A tryptophan on a loop of large ribosomal subunit protein eL22 lay beneath several side chains of the starting nanobody. The site around it included other loops, an acidic stretch of helix and part of a strand.

Target sequence: SSTIPPLLKKQSTKGGKKKKQILKFTLDCTHPVEDGIMDAANFEQFLQERIKVNGKAGNLGGGAIAIERSKSKITVTSEVPLSKRYLKYLTKKYLKKNNLRDWLRVVANTKESYELRYFQINQDEEEEEDED

Starting nanobody: QVQLQESGGGLVQAGSSLRLACAATGSFIEIVLGGWYRQAPGKQRGMVAIINESGSTLYADSVKGRFTISRDNAKNTVYLQMNSLKPEDTATYYCHARVSDEDNTDGELDRYWGQGTQVTVSS

Residues are numbered sequentially along each chain, not by an antibody scheme. All structures and outcomes were predicted computationally, and none was verified by experiment.

At the start, the binder's CDR2 covered target Trp103, while CDR3 reached from target Glu34 and Asp35 to Tyr118 and Gln120. Each trial made a replacement in the current lead, initially this starting design.

## Trial 1: p.Arg111Glu

Binder Arg111, in CDR3, formed salt bridges with target Glu34 and Asp35. With glutamate in its place, the design ranked far lower and was set aside. The variant could not be placed reliably on the target, probably because the replacement turned attraction to the two carboxylates into repulsion.

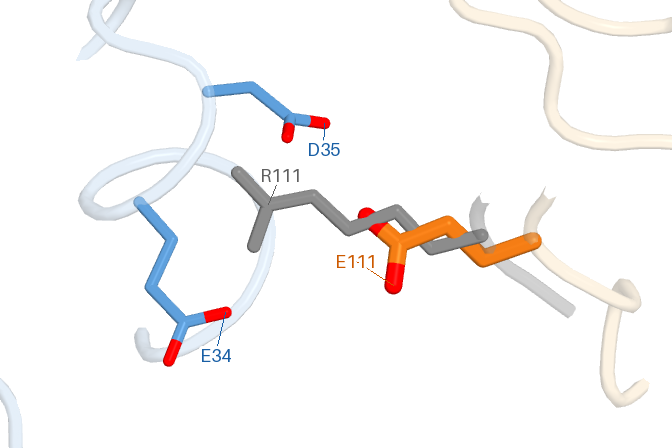
The p.Arg111Glu replacement, with the old side chain in gray, the new one in orange, and target Glu34 and Asp35 in blue. Only one of the repeated predictions is pictured each time, with dashes for its possible hydrogen bonds; the text goes by what most predictions agree on, which may be fewer bonds.

## Trial 2: p.Arg111His

The same salt-bridging arginine was changed to histidine. Predicted affinity was much lower, and arginine stayed. No dependable binding geometry emerged, but histidine is shorter and mostly uncharged at neutral pH, which suggested that avoiding repulsion was not enough without positive charge and reach.

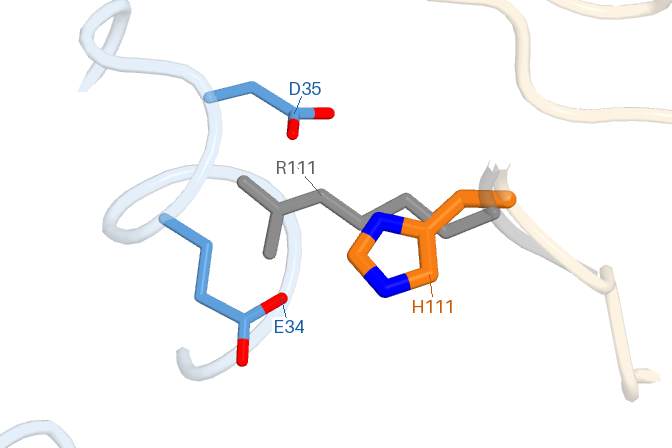
The p.Arg111His replacement beside target Glu34 and Asp35.

## Trial 3: p.Arg98Tyr

Binder Arg98, also in CDR3, paired with target Glu34 and Asp35 and lay against His31 and Tyr118. Tyrosine here weakened the modelled interaction and was not kept. Its contacts were uncertain, although losing a positive charge beside the acidic helix was a plausible cause.

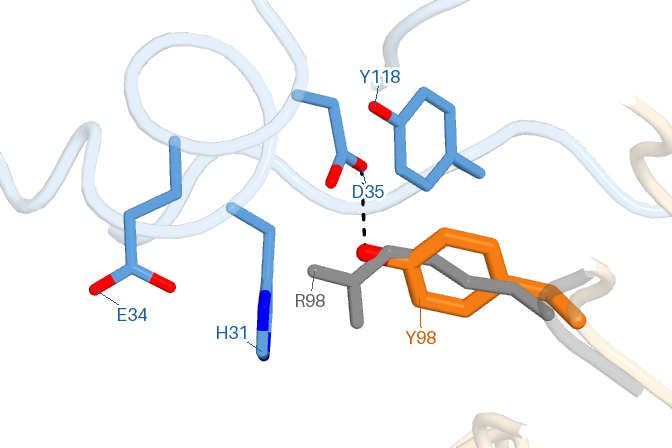
The p.Arg98Tyr replacement among target His31, Glu34, Asp35 and Tyr118.

## Trial 4: p.Asn52Tyr

In CDR2, binder Asn52 rested against target Trp103 and hydrogen-bonded to the backbone of Asp102. The tyrosine variant ranked far below the current lead and was discarded. It had no well-defined position on the target, perhaps because a large ring could not fit where the compact amide had been.

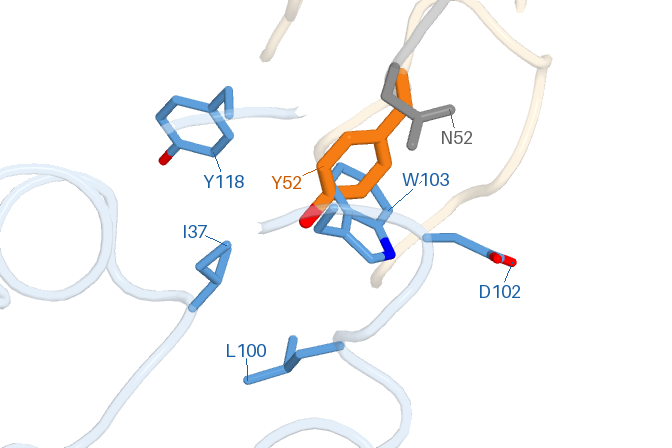
The p.Asn52Tyr variant laid onto the earlier design's pose, with target Ile37, Leu100, Asp102, Trp103 and Tyr118.

## Trial 5: p.His96Asn

Binder His96, in CDR3, made a hydrogen bond to target Asp35. Asparagine left predicted affinity about the same, so the current lead stood. The new side chain only grazed Asp35, implying that the bond added little, possibly because other binder residues already engaged that carboxylate.

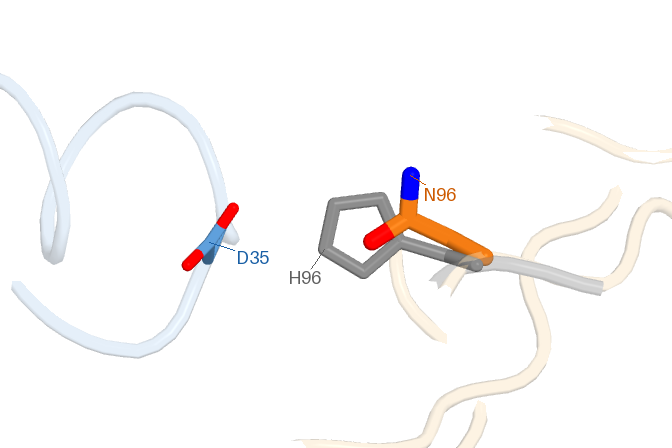
The p.His96Asn replacement next to target Asp35.

## Trial 6: p.Asn52Asp

Binder Asn52, which touched target Trp103 and the Asp102 backbone, was exchanged for the similarly sized aspartate. The modelled interaction became far weaker, and asparagine was retained. The complex was too uncertain to interpret, but bulk could hardly be responsible. A negative charge near Asp102, partly shielded from water by Trp103, was the likelier problem.

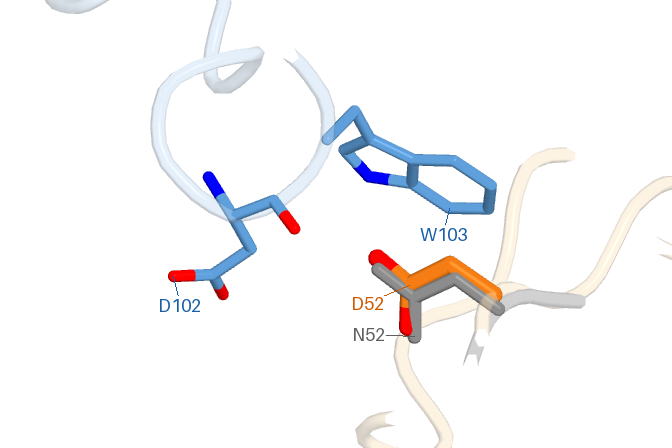
The p.Asn52Asp variant superimposed on the earlier design's pose, with target Asp102 and Trp103.

## Trial 7: p.Ile50Tyr

Binder Ile50, in CDR2, made hydrophobic contact with target Ile37 and Trp103. Tyrosine lowered predicted affinity sharply and was dropped. No trustworthy arrangement was found, and the longer, polar-tipped ring may have crowded a space suited to a branched aliphatic group.

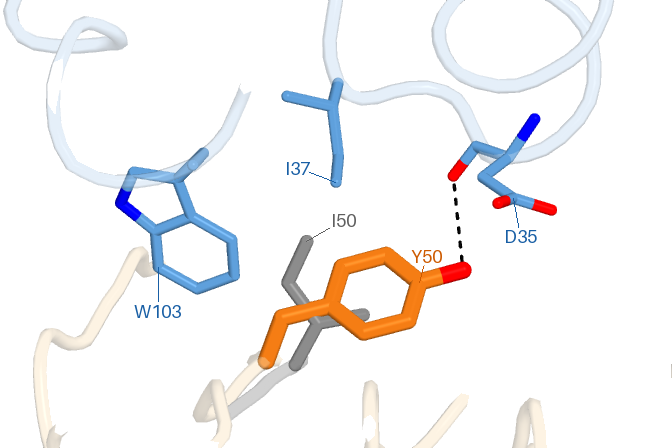
The p.Ile50Tyr replacement with target Asp35, Ile37 and Trp103.

## Trial 8: p.Ser56Gly

Binder Ser56, another CDR2 residue, sat against target Trp103. The glycine variant ranked about level with the current lead and was not adopted. Contact with Trp103 became marginal, and binder Asn52 lost its hydrogen bond to the target backbone. That bond therefore seemed dispensable, which pointed to size and charge as the explanations at position 52.

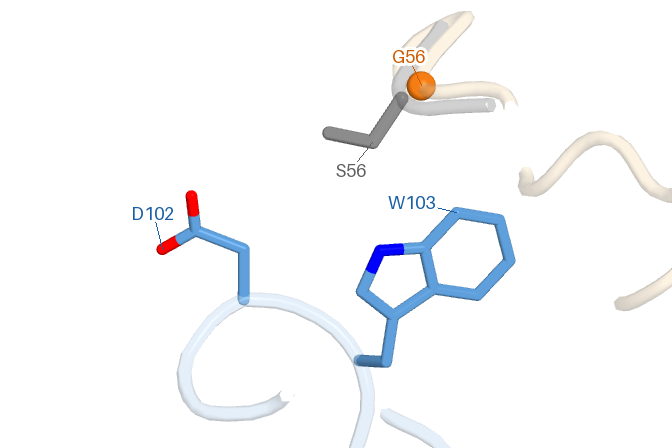
The p.Ser56Gly replacement near target Asp102 and Trp103.

## Trial 9: p.Ser56Trp

The same binder serine, adjoining target Trp103, was changed to tryptophan. This design ranked lower, and serine remained. Its placement was unreliable, but together with the glycine result it suggested that the position had room only for a small residue.

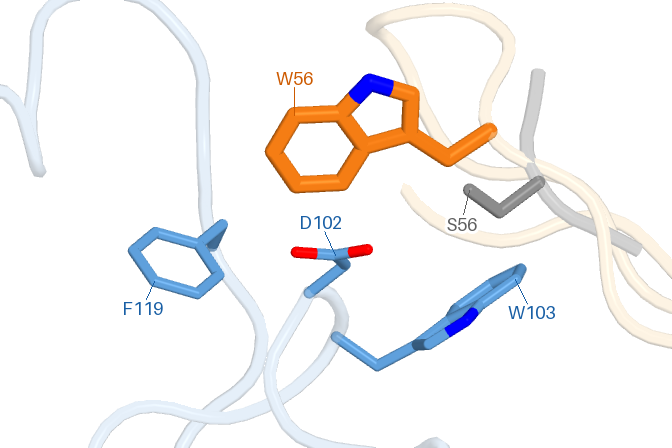
The p.Ser56Trp replacement with target Asp102, Trp103 and Phe119.

## Trial 10: p.Leu58Lys

Binder Leu58, in CDR2, touched target Ile37 and Trp103. With lysine, the modelled interaction grew stronger, and the variant became the current lead.

Lys58 lay along target Leu100 and Trp103 and hydrogen-bonded to the backbone of Asn99. Lysine probably suited this spot because its methylene groups preserved nonpolar contact while its amine reached a carbonyl oxygen. A salt bridge also appeared between binder Glu108 and target Arg117, so the benefit may not have been wholly local.

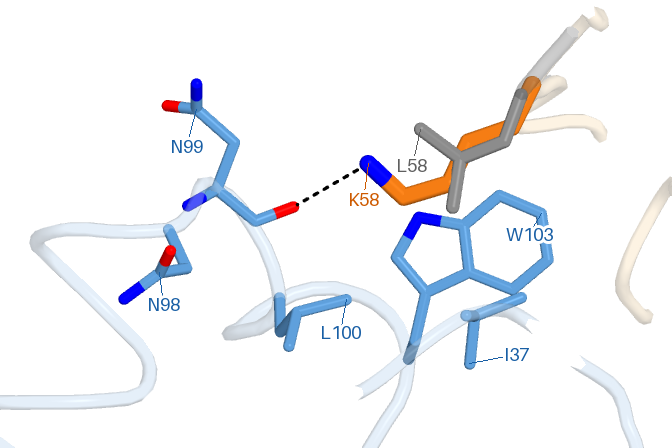
The p.Leu58Lys replacement among target Ile37, Asn98, Asn99, Leu100 and Trp103.

## Trial 11: p.Leu33Val

In CDR1, binder Leu33 contacted target Trp103 and Tyr118. Predicted affinity was higher with valine, which joined Lys58 in the current lead.

Val33 kept the contact with Tyr118 but gave up Trp103. Elsewhere, binder Ser56 gained a hydrogen bond to target Asp102 and binder Lys58 met target Ile37, while binder Arg111 lost its salt bridge to target Asp35. The shorter side chain may have allowed CDR2 to settle more closely around the tryptophan.

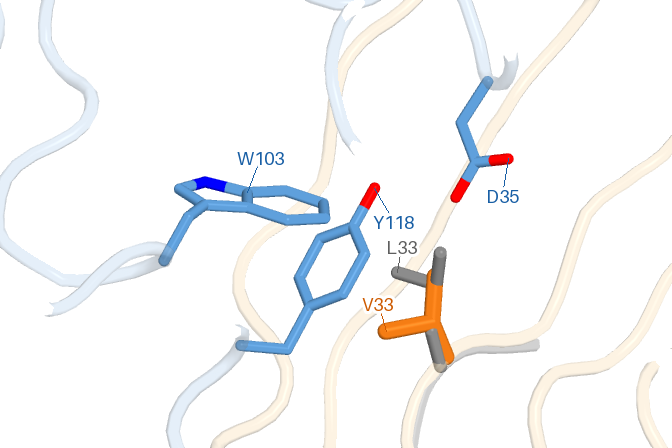
The p.Leu33Val replacement with target Asp35, Trp103 and Tyr118.

## Trial 12: p.Thr57Ala

Binder Thr57, in CDR2, made only glancing contact with target Trp103. Alanine produced no appreciable change in rank and was not carried forward. It was just as peripheral, suggesting that this side chain contributed little despite lying between two interface residues.

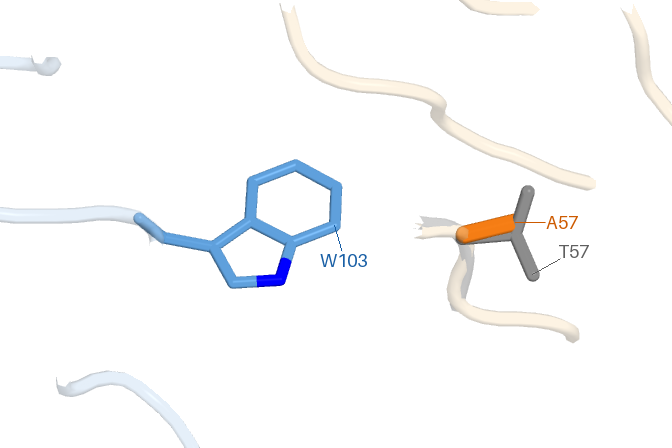
The p.Thr57Ala replacement near target Trp103.

## Trial 13: p.Arg98Tyr

Tyrosine again replaced binder Arg98, now in the design carrying p.Leu33Val + p.Leu58Lys, where the arginine still bridged target Glu34 and Asp35. The variant ranked lower, leaving the current lead in place.

Tyr98 kept contact with target His31, Asp35 and Tyr118 and hydrogen-bonded to Asp35, but the position's salt bridges were gone. Binder Arg111 also shifted its packing from target Glu34 to His31. A neutral ring could apparently fill the space without making up for the charge.

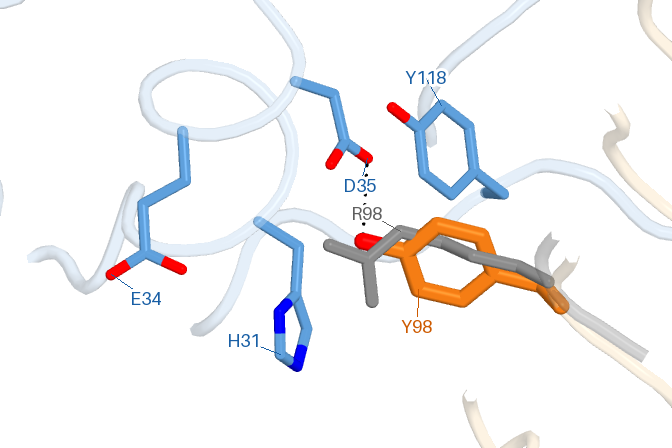
The p.Arg98Tyr replacement beside target His31, Glu34, Asp35 and Tyr118.

## Trial 14: p.Ser56Trp

Binder Ser56 now hydrogen-bonded to target Asp102 as well as touching Trp103. In this setting, tryptophan made the modelled interaction much weaker and was rejected. The indole lay against both target residues, but the hydrogen bond disappeared. The penalty exceeded that in trial 9, perhaps because the added bulk now disrupted a better-fitted loop.

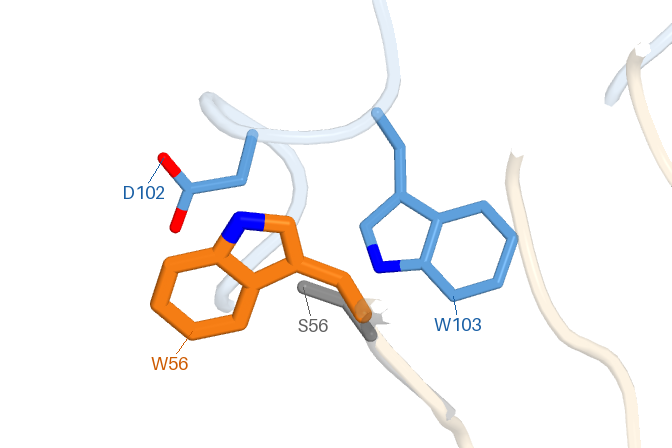
The p.Ser56Trp replacement beside target Asp102 and Trp103.

## Trial 15: p.Leu109Thr

Binder Leu109, in CDR3, nestled against target Tyr118 and Gln120. Predicted affinity fell with threonine, so leucine was kept. Thr109 no longer reached Tyr118 and merely brushed Gln120. It was probably too short and polar to cover the aromatic surface.

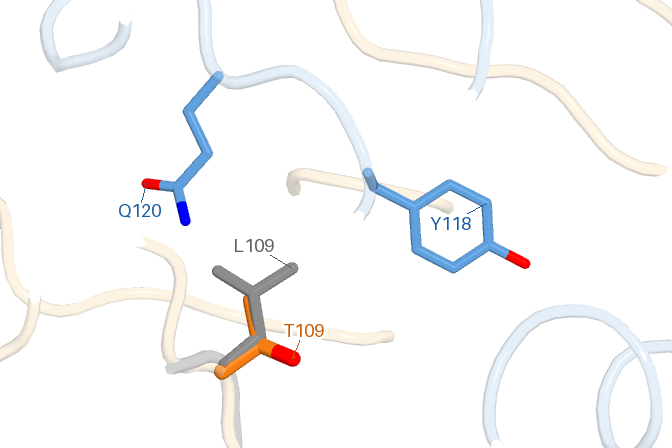
The p.Leu109Thr replacement with target Tyr118 and Gln120.

## Trial 16: p.Arg111Glu

In the current lead, binder Arg111 paired with target Glu34 alone. Substituting glutamate put the design far lower in rank, and it was abandoned. As before, no reliable complex formed in the model, consistent with repulsion from the acidic helix.

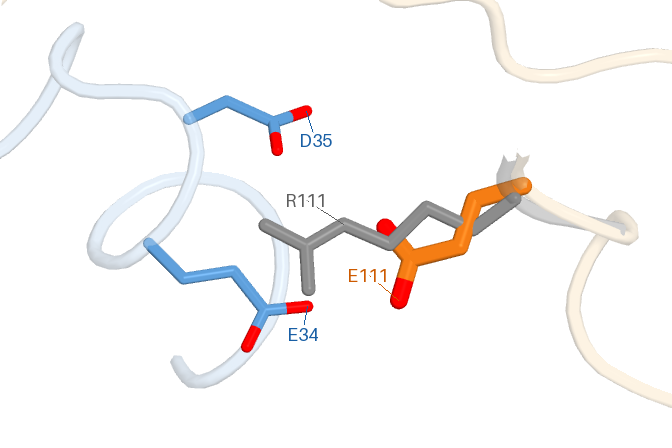
The p.Arg111Glu variant overlaid on the earlier design's pose, with target Glu34 and Asp35.

## Trial 17: p.Glu30Ser

Binder Glu30, in CDR1, only skimmed target Asn122. Serine raised predicted affinity and entered the current lead. Ser30 made no persistent contact with the target, so its contacts did not explain the gain.

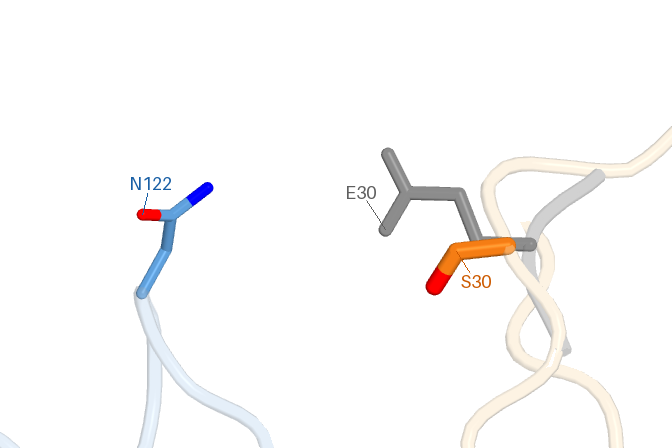
The p.Glu30Ser replacement near target Asn122.

## The resulting design

The best design carried p.Glu30Ser + p.Leu33Val + p.Leu58Lys. It ranked far higher than the starting nanobody, and its interface was predicted with confidence.

Final sequence: QVQLQESGGGLVQAGSSLRLACAATGSFISIVVGGWYRQAPGKQRGMVAIINESGSTKYADSVKGRFTISRDNAKNTVYLQMNSLKPEDTATYYCHARVSDEDNTDGELDRYWGQGTQVTVSS

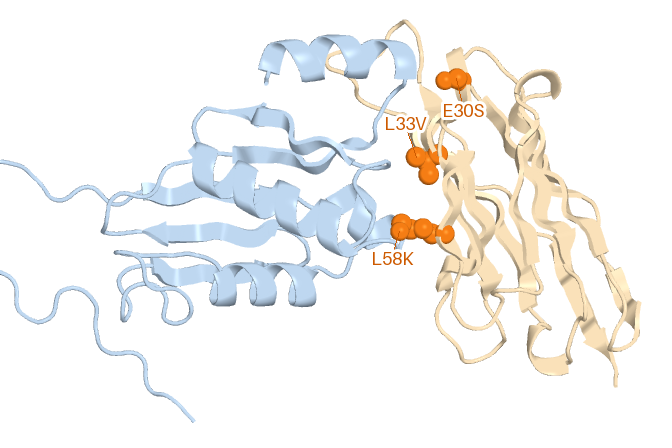
The whole final complex, with the target in pale blue, the binder in pale orange and the side chains that differ from the start as orange spheres.

## What the predictions favored

Opposite target Glu34 and Asp35, the predictions favored long, positive side chains, namely arginine at binder positions 98 and 111. Around target Trp103, they favored aliphatic Ile50, compact and neutral Asn52, and a small residue at binder position 56. Binder Lys58 completed that patch by combining nonpolar contact with a hydrogen bond to the target backbone. At target Tyr118, the preferred binder residues were hydrophobic but differed in length, with valine at 33 and leucine at 109. Serine was preferred to glutamate at binder position 30, for reasons that remained unclear.

Binder Tyr37, Glu53, Asp106 and Gly107 also made hydrogen bonds across the final interface, but their importance was untested. Binder positions 96 and 57 each tolerated the one replacement tried.

The changes to avoid in the binder, according to the predictions, were removing or reversing the positive charges facing the acidic helix, placing an acid at 52, putting a short polar residue at 109, and introducing large aromatic rings at 50, 52 or 56 beside the target's tryptophan.